Designing a minibinder against a Rhodobacterales PH domain-containing protein

The target was a PH domain-containing protein from Rhodobacterales, possibly a single domain of it.

Target sequence: MAETDLKPDRSAYVRAHAWMAVIGMGGAMAVLWAVDSPHIWTGAAGGLAAIALRGWYMASEELAVVWTLTDTALTGPAERNIPLTQIKTTRAMGSYVQVITRTGDKHLIKYQADPAATLHAIERAKA

Starting binder: QFFLLLRRRLITAAVAKFVSFLFNFDNNGYDNDDEDPERRRRRERLQRFFAGFFTRFVAHQAQA

Folding the sequences together gives this model.
Amino acid sequence: MAETDLKPDRSAYVRAHAWMAVIGMGGAMAVLWAVDSPHIWTGAAGGLAAIALRGWYMASEELAVVWTLTDTALTGPAERNIPLTQIKTTRAMGSYVQVITRTGDKHLIKYQADPAATLHAIERAKA
Amino acid sequence: QFFLLLRRRLITAAVAKFVSFLFNFDNNGYDNDDEDPERRRRRERLQRFFAGFFTRFVAHQAQA
């Protein structure tokens, strides 16, 4: 039986949170600038700290989500079992691969090290 | 007095939306991947903590 685990990648998780940190730092600084704070740079420190804590606090939950690709189905958490014949569309979105079924359900496989490789593996299996 | 209260409410709303957008950035545009209530609750708790903290910090800065 051929099974491929589509595990979340820690490096992709970190890169996503680095992006969030940049946005968070910039946004916090912008808010402080808008209220004429003399301490605008503290927004950068606060934004970075908030995202770092989010990343650390959520890591055990997010990195435990594993989808498994078999010859017949794509299986995931919460008893999800998607027959390969039910997959209508797969596409890569940043570090994610989105799978859309013929019934319109949308599933997101997050934090892939190589989303294009994950996409191609799914498409190869369903063909 | 009235406009200061309105300004504070607008700042609070903007901060809440920004923090919500930021903390849900990686979940944007999909269904059902986040249906586990405990996962959602953990994320929302942290989101509310930082939104509250940042709102109070911004309000303190605006007093000066």

Every structure and binding verdict here came from computation, not from experiment.

The first trial made the swaps R7M+F57W in the starting binder, which served as the reference until something bettered it. R7, in helix 1, grazed target V35, and F57, in helix 2, lay against target L32. The predicted verdict was an equivalent binder. M7 made no lasting contact, while W57 kept target L32 and hydrogen-bonded to target T42. Binder F54 lost its contact with target L32, which may have offset the gains.

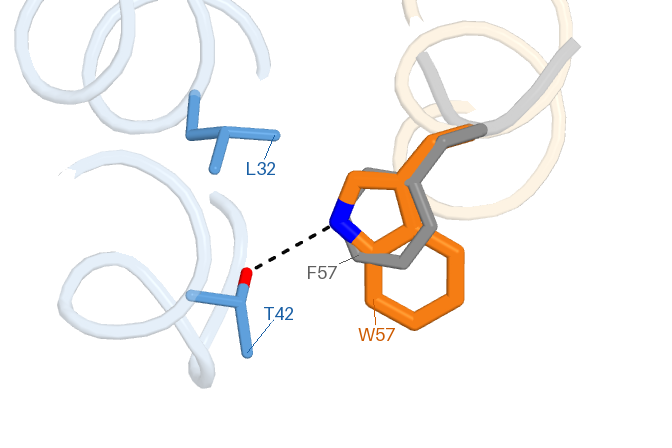
F57W beside target L32 and T42, with the old side chain gray, the new one orange and target residues blue. In every panel, a dashed line is a polar contact in that particular model; a bond that most other predictions lack is treated as absent in the text.

Trial 2, Y30D, replaced a ring in the binder's connecting loop that rested on target L108 and K110. Predicted binding was unchanged, tentatively. The variant could not be placed reliably, so its contacts offered no explanation.

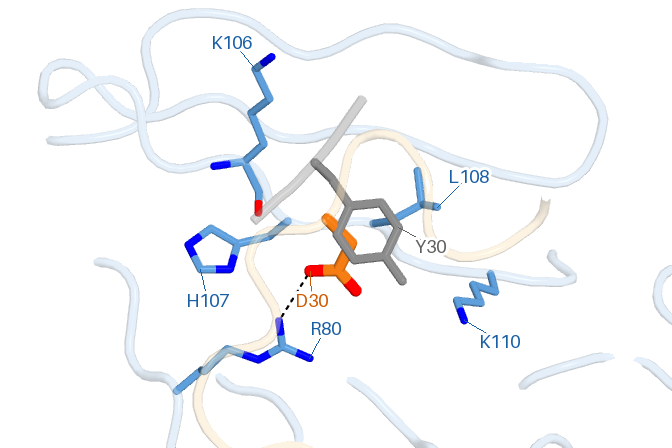
Y30D with target R80, K106, H107, L108 and K110.

Trial 3, N32Q, lengthened a loop residue that had no stable partner on the target. Per the model, this probably did not alter affinity. The position of Q32 remained uncertain.

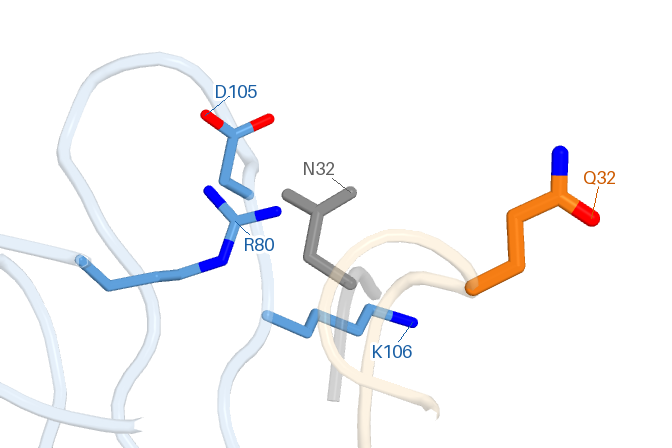
N32Q with target R80, D105 and K106.

Trial 4, R42L, replaced a helix 2 arginine that lay against target Y57 and hydrogen-bonded to its backbone. With leucine in place, the binder was expected to bind as before. No dependable structure showed what the leucine touched.

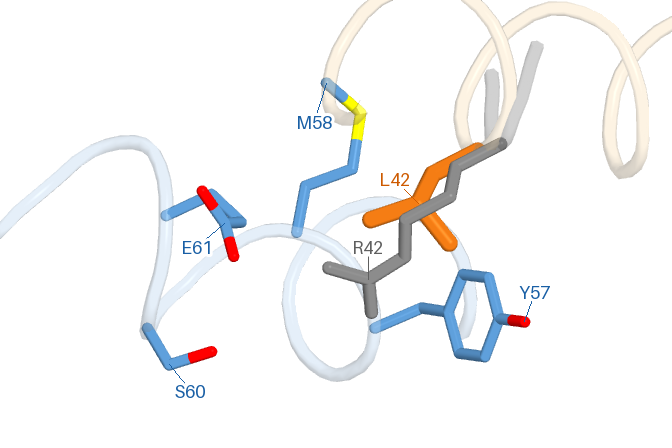
R42L with target Y57, M58, S60 and E61.

Trial 5 combined L22I+F23G+D26M in helix 1. L22 nestled among target M20, I23, G24 and I51, and F23 met target R54. D26 touched target M20 and Y96, formed a salt bridge with R54 and hydrogen-bonded to Y111. The computed verdict was an impaired binder. Its placement was unresolved, and although losing a ring and a salt bridge may have hurt, no single swap could be blamed.

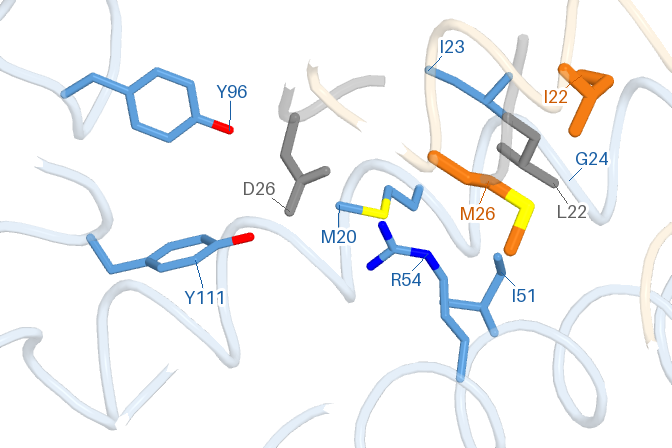
D26M and L22I, overlaid on the earlier design's pose, with target M20, I23, G24, I51, R54, Y96 and Y111.

Trial 6 made N28I+Y30A in the loop, where N28 had no regular partner and Y30 leaned on target L108 and K110. Predicted binding improved, and this became the reference. I28 brushed target M93 and L108, and A30 retained L108. Binder G29 and D31 gained hydrogen bonds to target Q98 and the K106 backbone, respectively. The two swaps together may have let the loop settle against the target's strands.

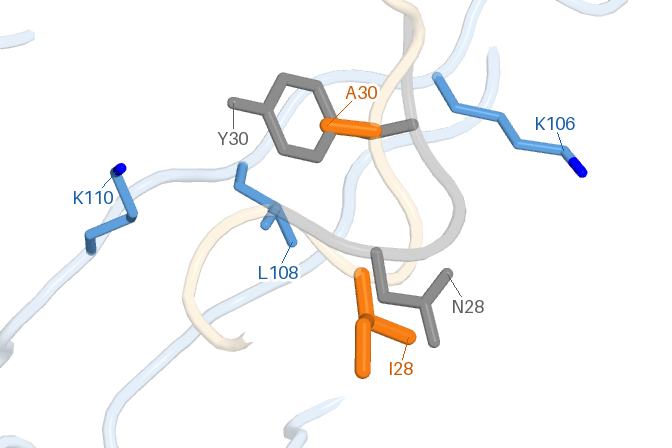
N28I+Y30A with target K106, L108 and K110.

Trial 7, N27D, put a charge on a helix 1 residue that hydrogen-bonded to target K110. Per the model, it probably lowered affinity. D27 formed a salt bridge with that lysine, which perhaps failed to repay the cost of drawing a charge out of water.

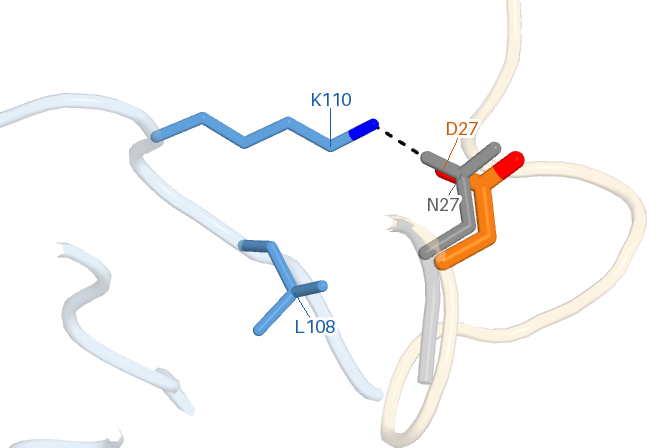
N27D with target L108 and K110.

Trial 8, R39V, shortened a helix 2 residue that touched target M58, E61 and V65 and formed a salt bridge with E62. With valine there, the binder was predicted to bind more tightly, and the swap was kept. V39 sat against target E61 and E62, binder R42 gained a hydrogen bond to target S60, and binder E35 and R43 no longer crowded like charges on the target. The smaller residue probably let its neighbors fit better.

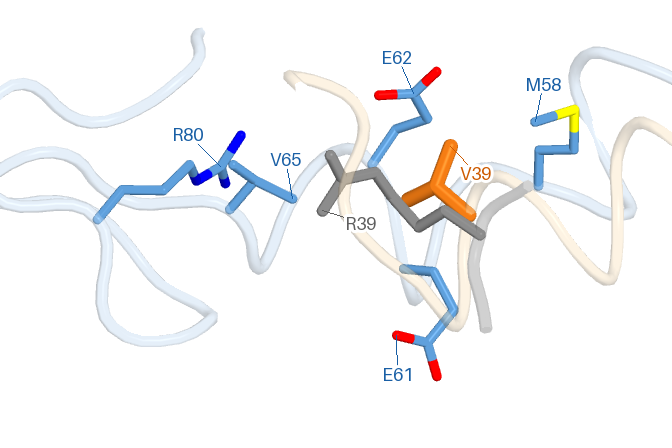
R39V with target M58, E61, E62, V65 and R80.

Trial 9 was I11Y+D26Y+Q61S. In helix 1, I11 touched target V35, and D26 now paired with both R54 and K110 of the target. Q61, in helix 2, hydrogen-bonded to target S37. The predicted verdict was a severely impaired binder. No reliable arrangement emerged, so crowding by the tyrosines was only a possibility.

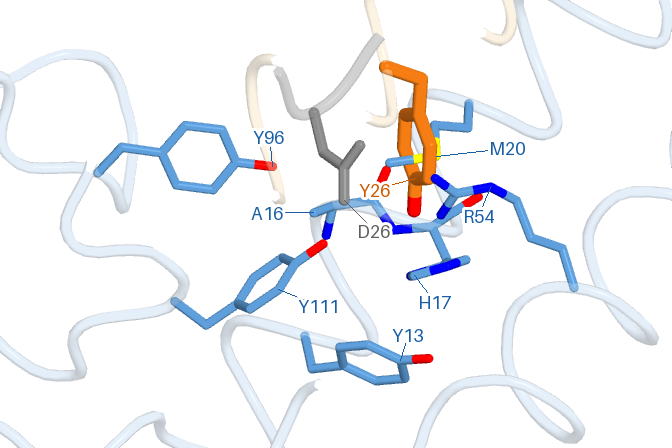
D26Y, overlaid on the earlier design's pose, with target residues including M20, R54, Y96 and Y111.

Trial 10, D26G+F50H, changed the same aspartate and a helix 2 ring lying on target A50 and L53. Predicted binding fell sharply. G26 made backbone hydrogen bonds to target Y96 and K110, and H50 kept the old ring's partners, but binder positions 22, 25 and 26 all lost target M20. A more flexible helix, a more polar ring on a nonpolar patch, or both could have been responsible.

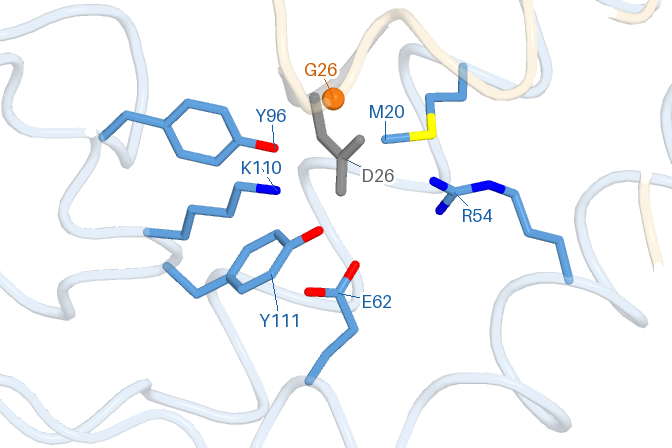
D26G with target M20, R54, E62, Y96, K110 and Y111.

Trial 11, D31P, altered a loop residue that sat near the like charge of target D105 and hydrogen-bonded to the target K106 backbone. Per the model, affinity probably dropped. P31 held no lasting contact, and binder D34 lost its hydrogen bond to target L108. Proline lacks a backbone NH and restricts the chain, which likely disrupted pairing with the strand.

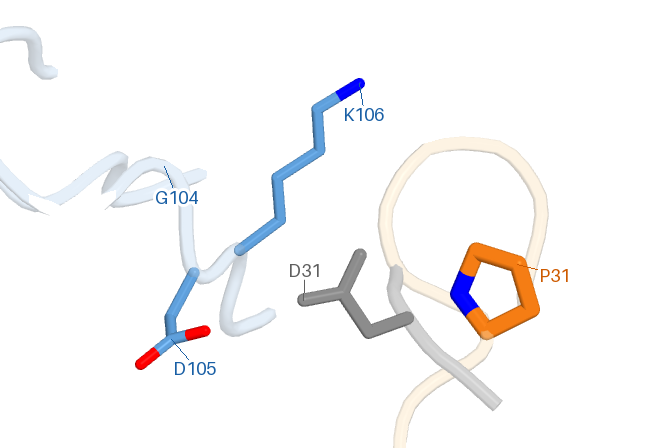
D31P with target G104, D105 and K106.

Trial 12, L22F, enlarged the helix 1 leucine seated among target M20, I23, G24 and I51. With phenylalanine in place, the binder was expected to bind far more loosely. F22 reached only target I23 and G24, and binder F25 and D26 also lost packing. The ring was probably too bulky for the space.

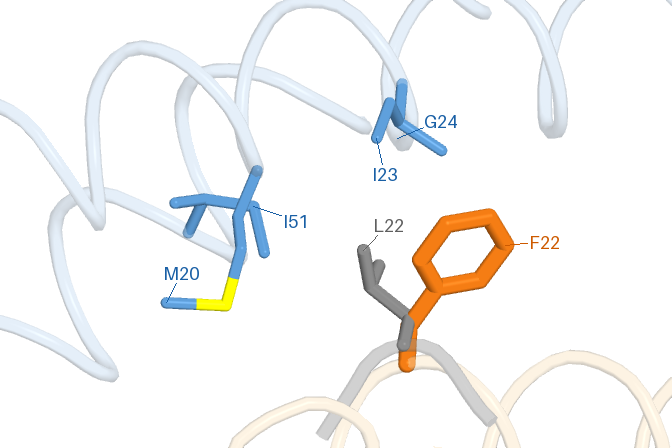
L22F with target M20, I23, G24 and I51.

Trial 13 tested D26P, removing the aspartate that paired with target R54 and K110 but also lay near the acidic target E62. The computed verdict was an equivalent binder, so the reference stayed. P26 touched only target M20, and binder N27 shifted its hydrogen bond from target K110 to Y96. The salt bridges seemed dispensable, perhaps because a repulsion left with them while packing on M20 survived.

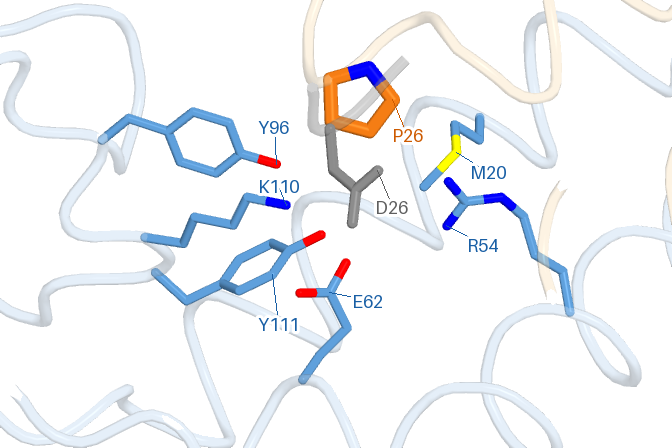
D26P with target M20, R54, E62, Y96, K110 and Y111.

Trial 14 made E38Y+F54Y in helix 2. E38 lay against target E61 despite their shared charge, and F54 covered target A28, V31 and L32. Predicted binding was reduced. Y38 found no stable partner, while Y54 hydrogen-bonded to the target A28 backbone but lost L32. A hydroxyl may have suited that nonpolar patch poorly, though neither swap was tested alone.

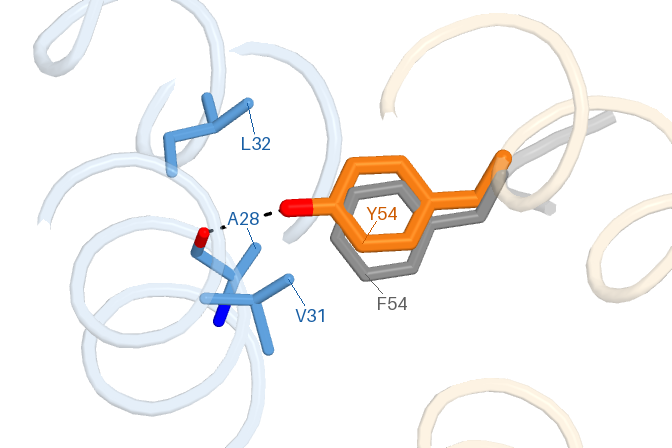
F54Y with target A28, V31 and L32.

Trial 15, F57Y, added a hydroxyl to the helix 2 ring resting on target L32. Per the model, this probably boosted affinity, and it joined the reference. Binder Y57 kept that contact and hydrogen-bonded to target T42, while binder Q61 also reached target L32. Tryptophan had made similar contacts without benefit, but alongside R7M in an earlier design. The smaller tyrosine may have gained the bond without disturbing binder F54.

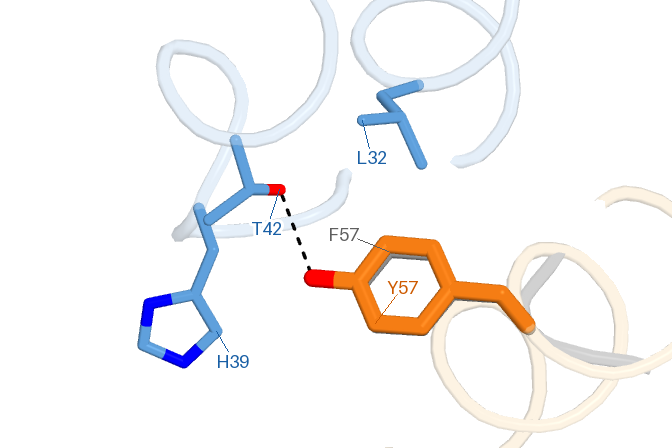
F57Y with target L32, H39 and T42.

Trial 16 made D34R+D36Q in the loop. D34 formed a salt bridge with target R80 and hydrogen bonds with H107 and L108, while D36 touched target V65 near E61. With both swaps, the binder was predicted to bind more loosely. R34 paired with target D105 but gave up the R80 salt bridge and the hydrogen bonds to H107 and L108, and Q36 moved to target P77. The new contacts apparently did not make up for the old.

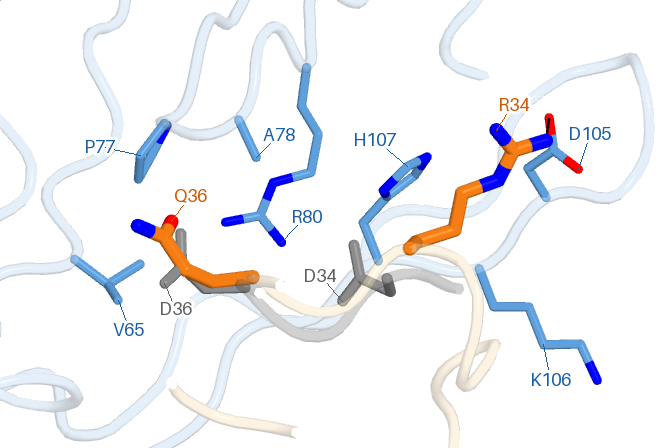
D34R+D36Q with target residues including V65, P77, R80, D105 and H107.

Trial 17, F25L, trimmed a helix 1 residue lying on target M20 and I23. The predicted verdict was an equivalent binder, and F25 stayed. L25 touched the same residues, suggesting that this position needed nonpolar bulk more than a ring.

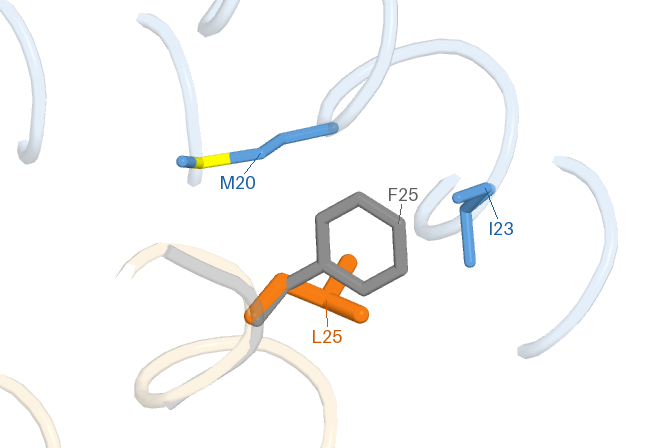
F25L with target M20 and I23.

Trial 18 combined F2P+D26P+F53A. F2 in helix 1 and F53 in helix 2 had no lasting target contacts, while D26 still held its salt bridges and touched target M20. Predicted binding improved, making this the reference. P2 and A53 remained off the interface, and P26 touched only target M20. D26P alone had been neutral in an earlier reference, and the contacts did not explain the gain.

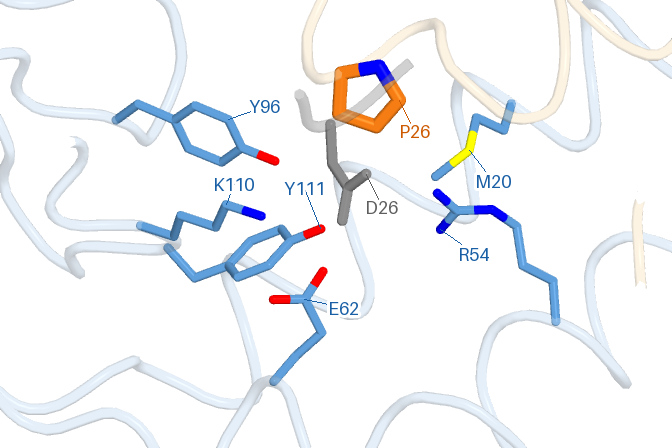
D26P with target M20, R54, E62, Y96, K110 and Y111.

That design was the best overall. It carried F2P+D26P+N28I+Y30A+R39V+F53A+F57Y, had a confidently modelled interface, and was predicted to bind far better than the starting binder.

Final binder: QPFLLLRRRLITAAVAKFVSFLFNFPNIGADNDDEDPEVRRRRERLQRFFAGAFTRYVAHQAQA

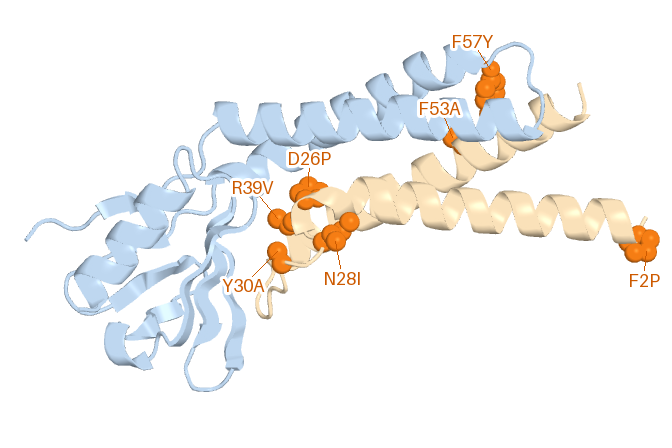
The final complex, with the target pale blue, the binder pale orange and side chains that differ from the start as orange spheres.

The predictions favored a binder that covered the target's helices with nonpolar side chains, here F18, L22, F25, L46, F50, F54 and V58. Position 22 strongly preferred leucine to phenylalanine, whereas 25 accepted either. Tyrosine at binder position 57 joined packing on target L32 to a hydrogen bond with T42. Compact valine at 39 did better than arginine beside target E61 and E62, and position 26 worked as aspartate or proline, both touching target M20.

Along the target's strands, the predictions favored a loop with isoleucine at 28 and alanine at 30 together, a backbone free to hydrogen-bond at 31, and aspartate kept at 34 facing target R80. They argued against aspartate at 27 and proline at 31. Less certainly, because these came with other swaps, they also disfavored glycine at 23 or 26, large residues at 26 and more polar rings at 50 or 54.